# Design review: a nanobody against ribosomal protein bL21c

The site on large ribosomal subunit protein bL21c from Guillardia theta poses a problem of mixed chemistry. Its strands present aliphatic and aromatic side chains alongside amides and charged groups. A binder has to cover the nonpolar surface closely while leaving each polar group with a partner or with access to water.

The target sequence is: MKYAIIEASGKQFWVEPGRFYDFNSLNVEPGDKIALTRVLLINDNGNITVGKPCLDNVKVEATVLGHLRGQKVTVYKMQPKKKTRKKQGHRTNLTRLLIDNIIN

The starting nanobody (VHH) is: ELQLVESGGGLVQAGGSLTVSCAASGRTFDIVIWGWSRQAPGKERELVAGIYRGVTKLYADTVKGRFTISRDNAKNTLYLQMNSLKPEDTAMYYCAAVLLKGEETGKEYWGQGTQVTVSG

Co-folded model of the target and the binder:
């Protein structure tokens, strides 16, 4: 089987060619072809290479599918001296990438 | 050398739960990734879940939220708890480990597989 472990924005992804994954938003447009270069490990049909921490001369090619918003998280904060409830909304903007190929 | 033996497969109704286990034995090495793959009849093997460098849990999108991977270091055993099972989860489940140890770095070991069948 063919896969890679990549790192983006301090997060690791276990990716296979032909599947899509949601990354923290990138300054790219749908249809763009991009390369992910922080590759920690590849498996090429049993030929496995482990980075220290990243591999040189390896990249993961991807196509931008679009942008979306992650799930909204509501946080209540009670302040003891001010009898008020503060509601905070927070959600993460995401970029969906189709993994095209692992190039080594 | 490392040996991996899966167990816990079986027949389960859709919506049900099942835990599969992978016991590691033999000479132990540092494991860079220890995880599960599956293969349904007529399909290619696909990633399910793994533990990267003993800490980071990684899941395929098709199982995220339903499956939980964990390990018991004292028993040297990897677990996959499968909840909310669907017929499309029917497959042979394989345990695999990739070593991080000198000349053995990158060597991959596979178990024999355990069959999970989801009816309904």
């Amino acid at each position: 089987m063919k896969y890679a472990i990549i790192e983006a924005s301090g997060k690791q992804f276990w990716v296979e060619p032909g599947r899509f994954y949601d990354f923290n938003s990138l300054n790219v447009e749908p249809g763009d072809k991009i390369a992910l270069t922080r590759v920690l490990l590849i498996n090429d049909n049993g030929n496995i290479t482990v980075g220290k921490p990243c591999l040189d001369n390896v990249k993961v090619e991807a196509t931008v599918l679009g942008h979306l918003r992650g799930q909204k998280v509501t946080v209540y904060k009670m302040q003891p001296k001010k009898k008020t409830r503060k509601k905070q909304g927070h959600r993460t903007n995401l970029t969906r990438l189709l993994i095209d190929n692992i190039i080594n | 050398e490392l040996q991996l033996v899966e167990s816990g497969g079986g027949l389960v109704q859709a919506g049900g739960s099942l835990t599969v286990s992978c016991a590691a034995s033999g000479r132990t090495f540092d494991i860079v990734i220890w995880g599960w793959s599956r293969q349904a009849p007529g399909k290619e093997r696909e990633l399910v879940a793994g533990i990267y460098r003993g800490v980071t849990k990684l899941y395929a999108d098709t199982v995220k939220g339903r499956f939980t991977i964990s390990r018991d270091n004292a028993k040297n055993t990897l677990y996959l708890q499968m909840n909310s099972l669907k017929p499309e989860d029917t497959a042979m489940y394989y345990c695999a480990a990739v070593l991080l140890k000198g000349e053995e770095t990158g060597k991959e070991y596979w178990g024999q597989g355990t069959q999970v069948t989801v009816s309904g």

Every structure and outcome here comes from prediction, and none from measurement. Numbering runs sequentially along each chain and follows no antibody scheme. Target residues are always marked as such, and all others belong to the binder. Each round is compared with the parent sequence, meaning the best design up to that point.

## Round 1: E108Y

E108Y makes predicted binding little different. In CDR3, E108 hydrogen-bonds to target N43 and rests against target I48. Tyrosine keeps the latter contact and bonds to target Y3 instead. Elsewhere, CDR3 gains links to target V50 and K52, while the losses include the salt bridge from framework E46 to target R19. These exchanges may roughly cancel, and the mutation is not kept.

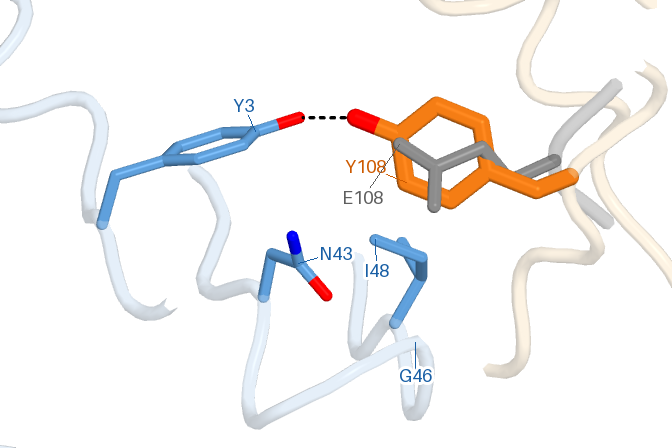
E108Y beside target Y3, N43, G46 and I48, with the old side chain in gray, the new one in orange and target residues in blue. In every panel, a dashed line is a polar contact in that particular model; the text follows the consensus of the predictions, so the two can differ.

## Round 2: E108K

With E108K, predicted binding deteriorates sharply versus the parent sequence. The variant cannot be placed reliably on the target, so its contacts are unknown. Since neutral tyrosine is tolerated, losing the negative charge is unlikely to be the whole cause. Lysine adds a positive charge and cannot accept a hydrogen bond, either of which may matter near target N43. E108 stays.

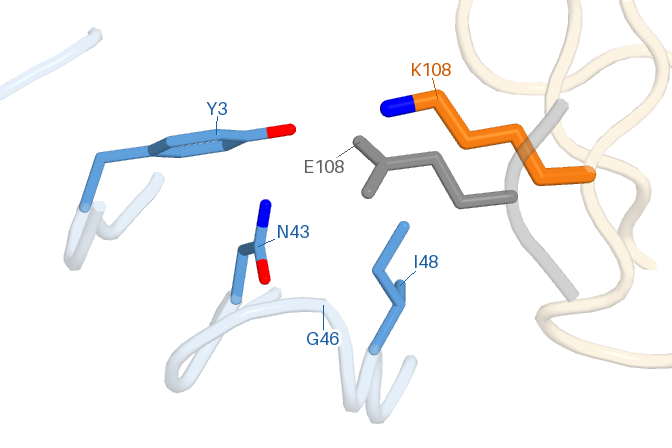
E108K with target Y3, N43, G46 and I48.

## Round 3: L100I

In the L100I variant, modelled recognition of the target is improved over the parent sequence. This CDR3 residue lies against target V50 both before and after, so the contacts alone do not explain the gain. Isoleucine branches closer to the backbone and might steady the loop or fit the valine more snugly. L100I is carried forward.

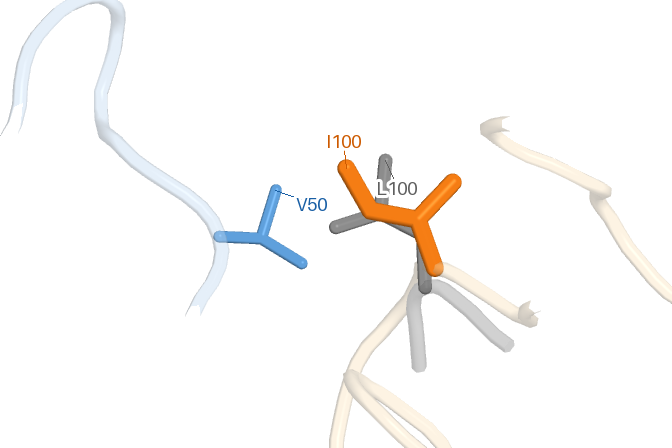
L100I next to target V50.

## Round 4: G50R+Y52L+G106L+E108Y

Variant G50R+Y52L+G106L+E108Y is predicted to be strongly affinity-lowering. In the parent sequence, Y52 of CDR2 covers target I5, Q12 and L40. Nearby G50 only grazes target W14, as G106 of CDR3 does target I48 and V50. No dependable bound structure emerges for the variant. Large side chains in place of both glycines could crowd the interface, but no single mutation can be blamed, and none is kept.

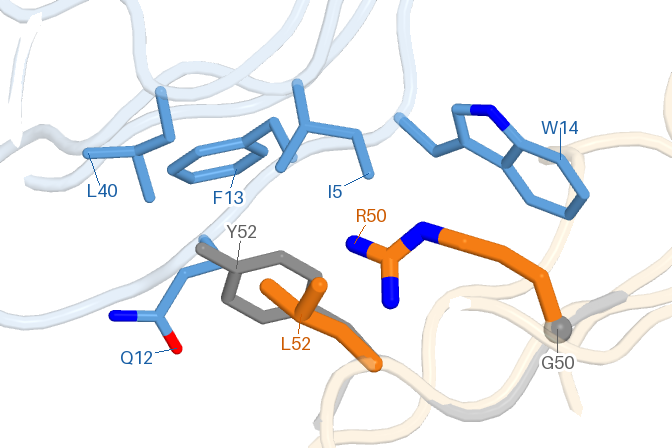
Y52L and G50R laid onto the earlier design's pose, with target I5, Q12, F13, W14 and L40.

## Round 5: V32M+G50Y+Y52M+V98F

The V32M+G50Y+Y52M+V98F variant is expected to bind much less strongly. Besides altering CDR2, it enlarges V32 of CDR1, which meets target L41 and V50, and V98 of CDR3, which meets target I48. Its placement is too uncertain to show new contacts. The replacements are all largely hydrophobic, which suggests a problem of size or shape, though their effects cannot be separated. The parent sequence stands.

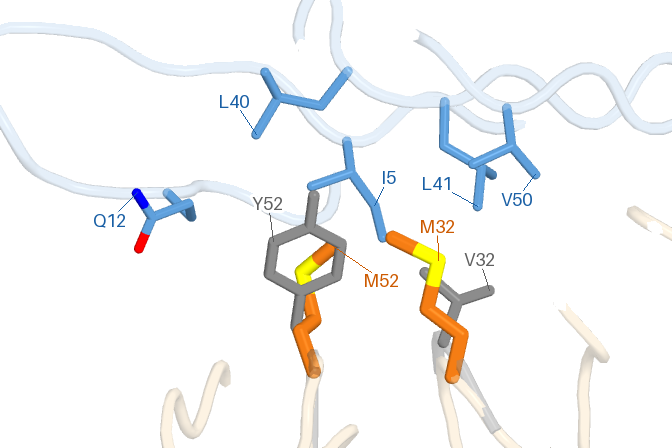
Y52M and V32M superimposed on the earlier design's pose, with target I5, Q12, L40, L41 and V50.

## Round 6: L58M+T105S+G106D+E108K

L58M+T105S+G106D+E108K makes computed binding far weaker. In CDR2, L58 touches target Q12 and W14, whereas methionine keeps only the tryptophan. In CDR3, S105 gives up the threonine's contact with target V50, D106 merely brushes target I48, and K108 stays against that isoleucine without the hydrogen bond to target N43.

The binder also shifts. I33 and Y52 pick up nonpolar contacts, but framework S37 and R45 leave target M1, and E46 loses its salt bridge to target R19. E108K is harmful alone and plausibly contributes, while the share of the others is unknown. The set is dropped.

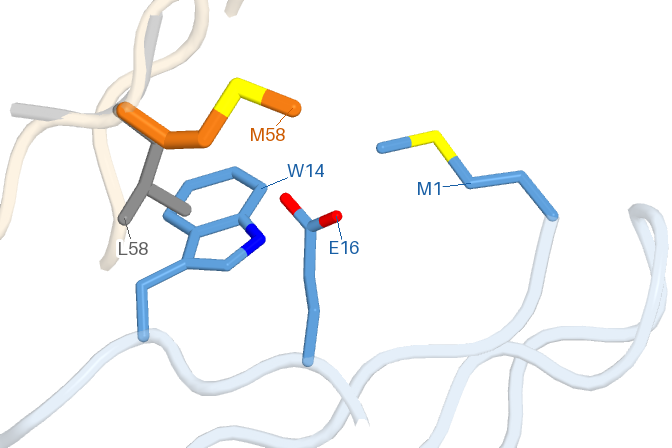
L58M with target M1, W14 and E16, the old binder laid onto the new pose.

## Round 7: Y52H

With Y52H, predicted binding improves over the parent sequence. Histidine preserves the tyrosine's packing against target I5 and L40 and turns the contact with target Q12 into a hydrogen bond. A compact ring with polar nitrogens seems well suited to a spot where an amide adjoins aliphatic side chains.

The effects extend further. R53 now hydrogen-bonds to the backbone of target G51. T105 leaves target V50, but E104 and G106 form backbone-to-backbone hydrogen bonds with target V50 and I48 respectively, aligning CDR3 with a target strand. Y52H joins L100I in the parent sequence.

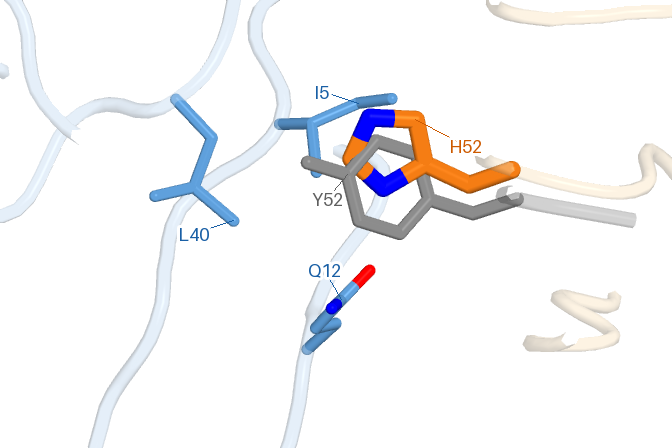
Y52H among target I5, Q12 and L40.

## Round 8: E104Y

In the E104Y variant, predicted recognition of the target is about equal to that of the parent sequence. This CDR3 position bonds to target V50 through its backbone, and tyrosine retains that bond while adding packing against target K52. The main chain therefore seems to matter more here than the side chain. E104 is retained.

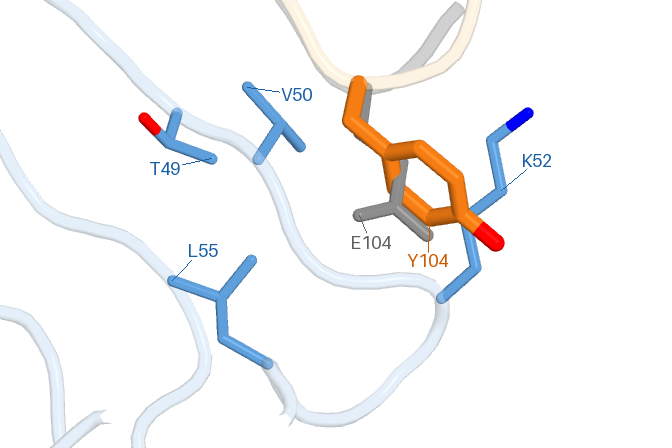
E104Y with target T49, V50, K52 and L55.

## Round 9: G106A

Variant G106A is computed to be affinity-lowering. Alanine packs against target I48, but the backbone hydrogen bond that glycine makes with the same residue disappears. In this sequence context, the added methyl group may hold CDR3 off the strand, costing more than the packing returns. The parent sequence is unchanged.

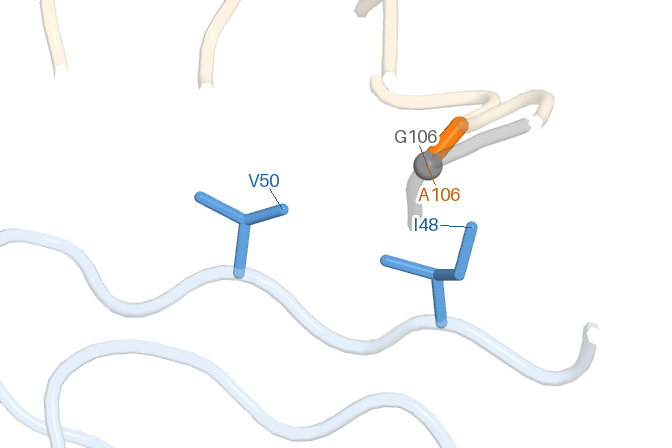
G106A beside target I48 and V50.

## Round 10: I33M+G50V+H52S+T56H

The I33M+G50V+H52S+T56H variant is predicted to bind far less strongly. The mutated residues all face one patch: I33 of CDR1 contacts target I5 and W14, G50 lies just within reach of that tryptophan, and H52 and T56 of CDR2 both engage target Q12. The variant yields no trustworthy complex. Its fit to this patch is presumably disrupted, but the round does not show by which mutation, and all are discarded.

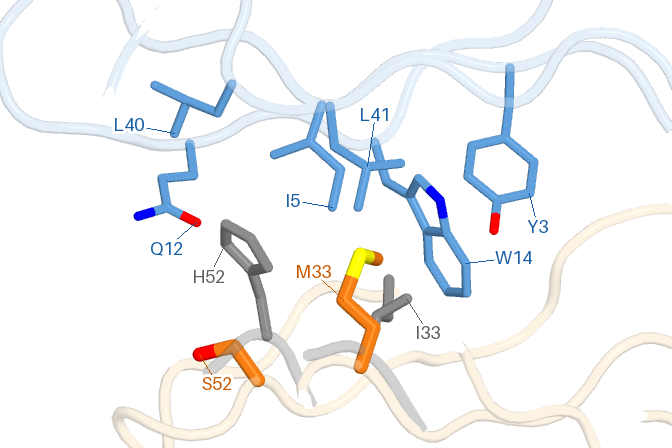
I33M and H52S laid onto the earlier design's pose, with target Y3, I5, Q12, W14, L40 and L41.

## Round 11: H52S

H52S alone makes predicted binding much weaker, and no binding mode can be assigned with confidence. Serine can form hydrogen bonds, but it is probably too short to reach target Q12 while also covering target I5 and L40 as histidine does. This mutation could account for the previous result, although that does not clear its companions. H52 stays.

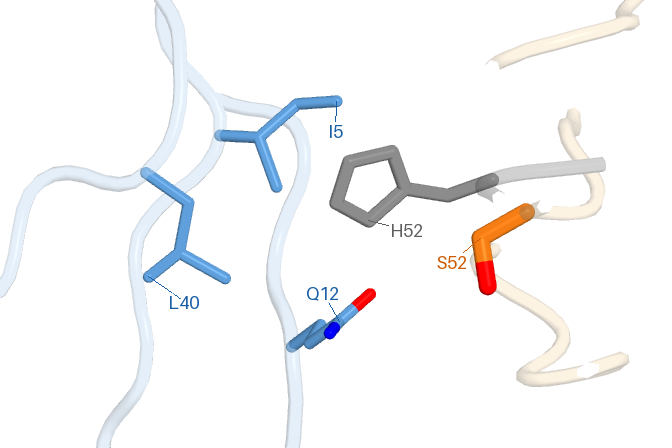
H52S with target I5, Q12 and L40.

## Round 12: G50I

With G50I, modelled binding deteriorates severely versus the parent sequence. The faint contact between G50 and target W14 might look like a gap to fill, yet isoleucine leaves the binder without a reliable placement. Glycine may provide room for the indole ring or permit a backbone shape that CDR2 needs. The combinations carrying arginine, tyrosine or valine here are consistent with either reading. G50 is kept.

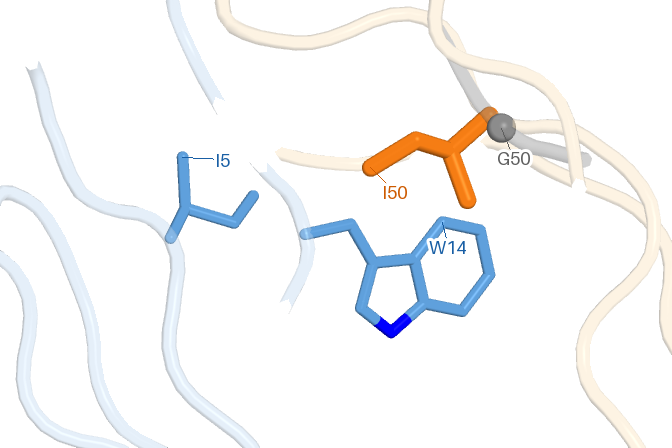
G50I near target I5 and W14.

## Round 13: E108I

In the E108I variant, computed recognition of the target is far poorer than in the parent sequence, and the bound geometry is unresolved. Isoleucine could in principle pack against target I48, but its side chain cannot replace the hydrogen bond to target N43. Glutamate and tyrosine both end in an oxygen that can accept such a bond, while lysine and isoleucine do not, which may explain the pattern. E108 remains.

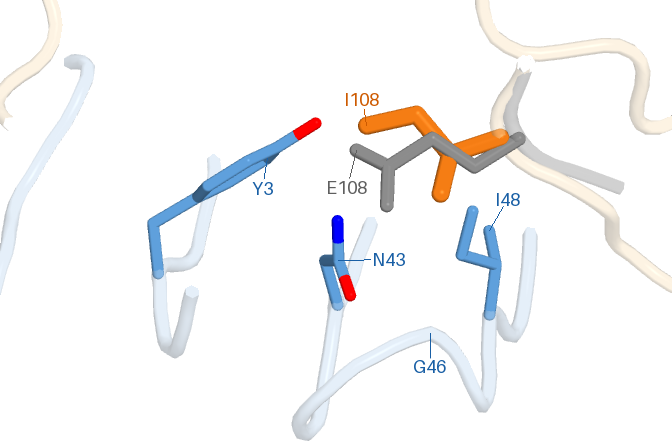
E108I superimposed on the earlier design's pose, with target Y3, N43, G46 and I48.

## Round 14: L58V

Variant L58V is modelled as strongly affinity-lowering. In the current parent sequence, L58 spans target I5, Q12 and W14. Valine is also nonpolar, but it is shorter and branches earlier, so it may fail to reach across them. Without a credible structure for the variant, this remains an inference. The mutation is set aside.

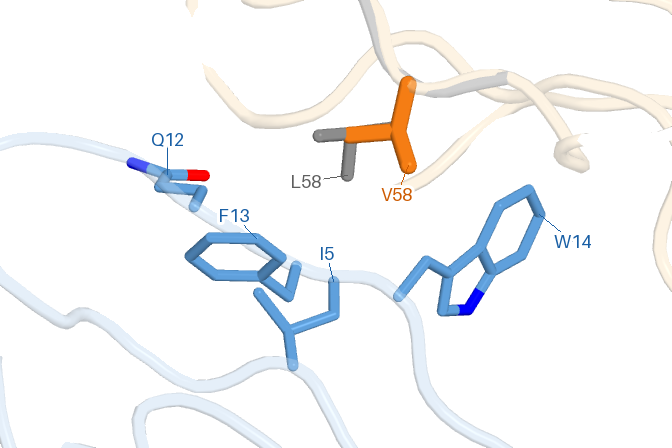
L58V laid onto the earlier design's pose, with target I5, Q12, F13 and W14.

## Round 15: H52V

The H52V variant is expected to bind much less strongly, and its position on the target is uncertain. Valine matches the nonpolar character of target I5 and L40 but offers neither a flat ring nor a polar partner for target Q12. As tyrosine is workable and serine is not, the reach and shape of a ring appear to matter, with histidine's hydrogen bond a likely further benefit. H52 is retained.

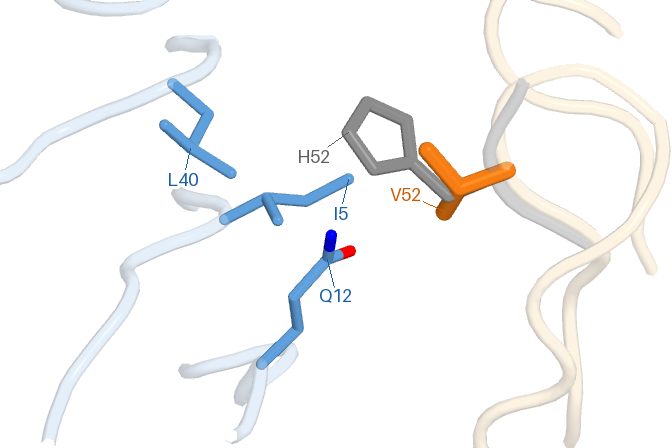
H52V among target I5, Q12 and L40.

## Round 16: L58F

L58F makes predicted binding far weaker, with no well-defined complex to inspect. A rigid phenyl ring may be too bulky for the space that leucine occupies against target I5, Q12 and W14. Both a smaller and a larger hydrophobic residue fare badly, which points to a narrow requirement for shape. L58 stays.

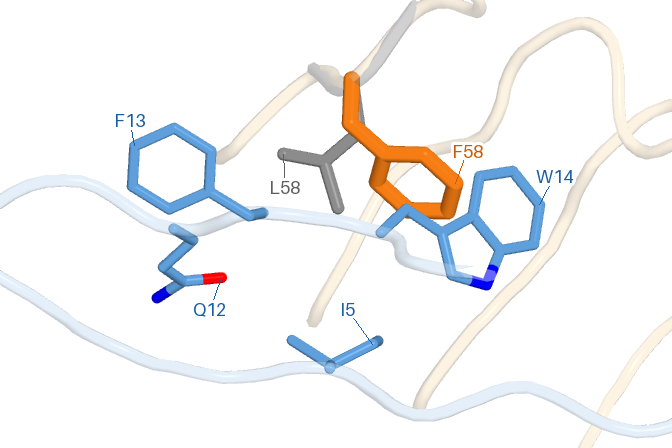
L58F placed on the earlier design's pose, with target I5, Q12, F13 and W14.

## Round 17: V32I+I33L+V98A+G106A

With V32I+I33L+V98A+G106A, predicted binding improves over the parent sequence. In CDR1, I32 keeps the contact with target V50 but releases target L41. L33 takes up that leucine and reaches target Y3, while still covering target I5 and W14. In CDR3, the smaller A98 continues to touch target I48, and A106 both packs against that residue and keeps the backbone hydrogen bond to it. E108 gains a contact with target G46.

G106A alone loses that backbone bond in round 9, so its effect evidently depends on its neighbors. Trimming residue 98 may make room around target I48 for the new methyl group, or the repacked CDR1 may adjust the binder's approach. No variant separates these possibilities, and the mutations are carried forward as a set.

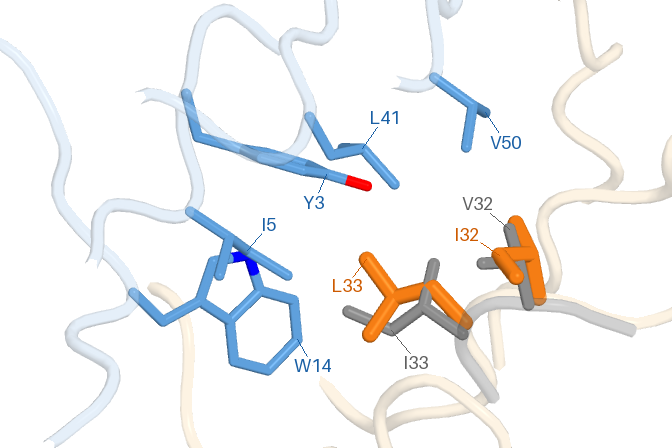
I33L and V32I with target Y3, I5, W14, L41 and V50.

## The resulting design

The best design overall carries V32I+I33L+Y52H+V98A+L100I+G106A. It is predicted to bind far better than the starting nanobody, and its interface is modelled with confidence.

Its sequence is: ELQLVESGGGLVQAGGSLTVSCAASGRTFDIILWGWSRQAPGKERELVAGIHRGVTKLYADTVKGRFTISRDNAKNTLYLQMNSLKPEDTAMYYCAAALIKGEETAKEYWGQGTQVTVSG

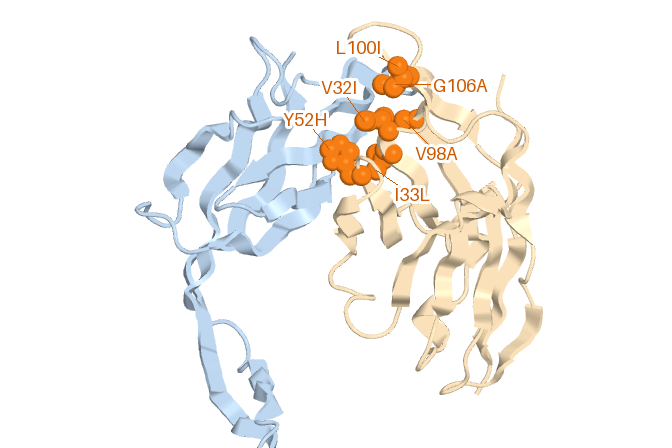
The whole final complex, with the target in pale blue, the binder in pale orange and side chains that differ from the start as orange spheres.

## What this target wants from a binder

Around target I5, Q12 and W14, the predictions favor a closely fitted surface. Histidine at 52 combines ring packing with a hydrogen bond, leucine at 58 spans the patch, and glycine at 50 adds no bulk. L33 extends the coverage to target Y3 and L41, though its support comes only from a combination.

Along target I48 and V50, they favor backbone pairing through positions 104 and 106, flanked by the aliphatic side chains of I32, A98 and I100. Alanine at 106 is favored only together with V32I+I33L+V98A. Position 108 does best with a hydrogen-bonding oxygen, from glutamate or tyrosine, and position 104 accepts either residue too.

The framework also contributes in the final model. S37, R45, L47 and W110 gather around target M1, and E46 forms a salt bridge with target R19, as E103 of CDR3 does with target K52. Framework D61 sits near the like charge of target D22. None of these binder positions is varied, so their importance is untested.

The predictions argue against bulk at 50, serine or valine at 52, valine or phenylalanine at 58, and lysine or isoleucine at 108. Overall, they favor side chains that match the local shape and preserve hydrogen bonds over those that simply add hydrophobic surface.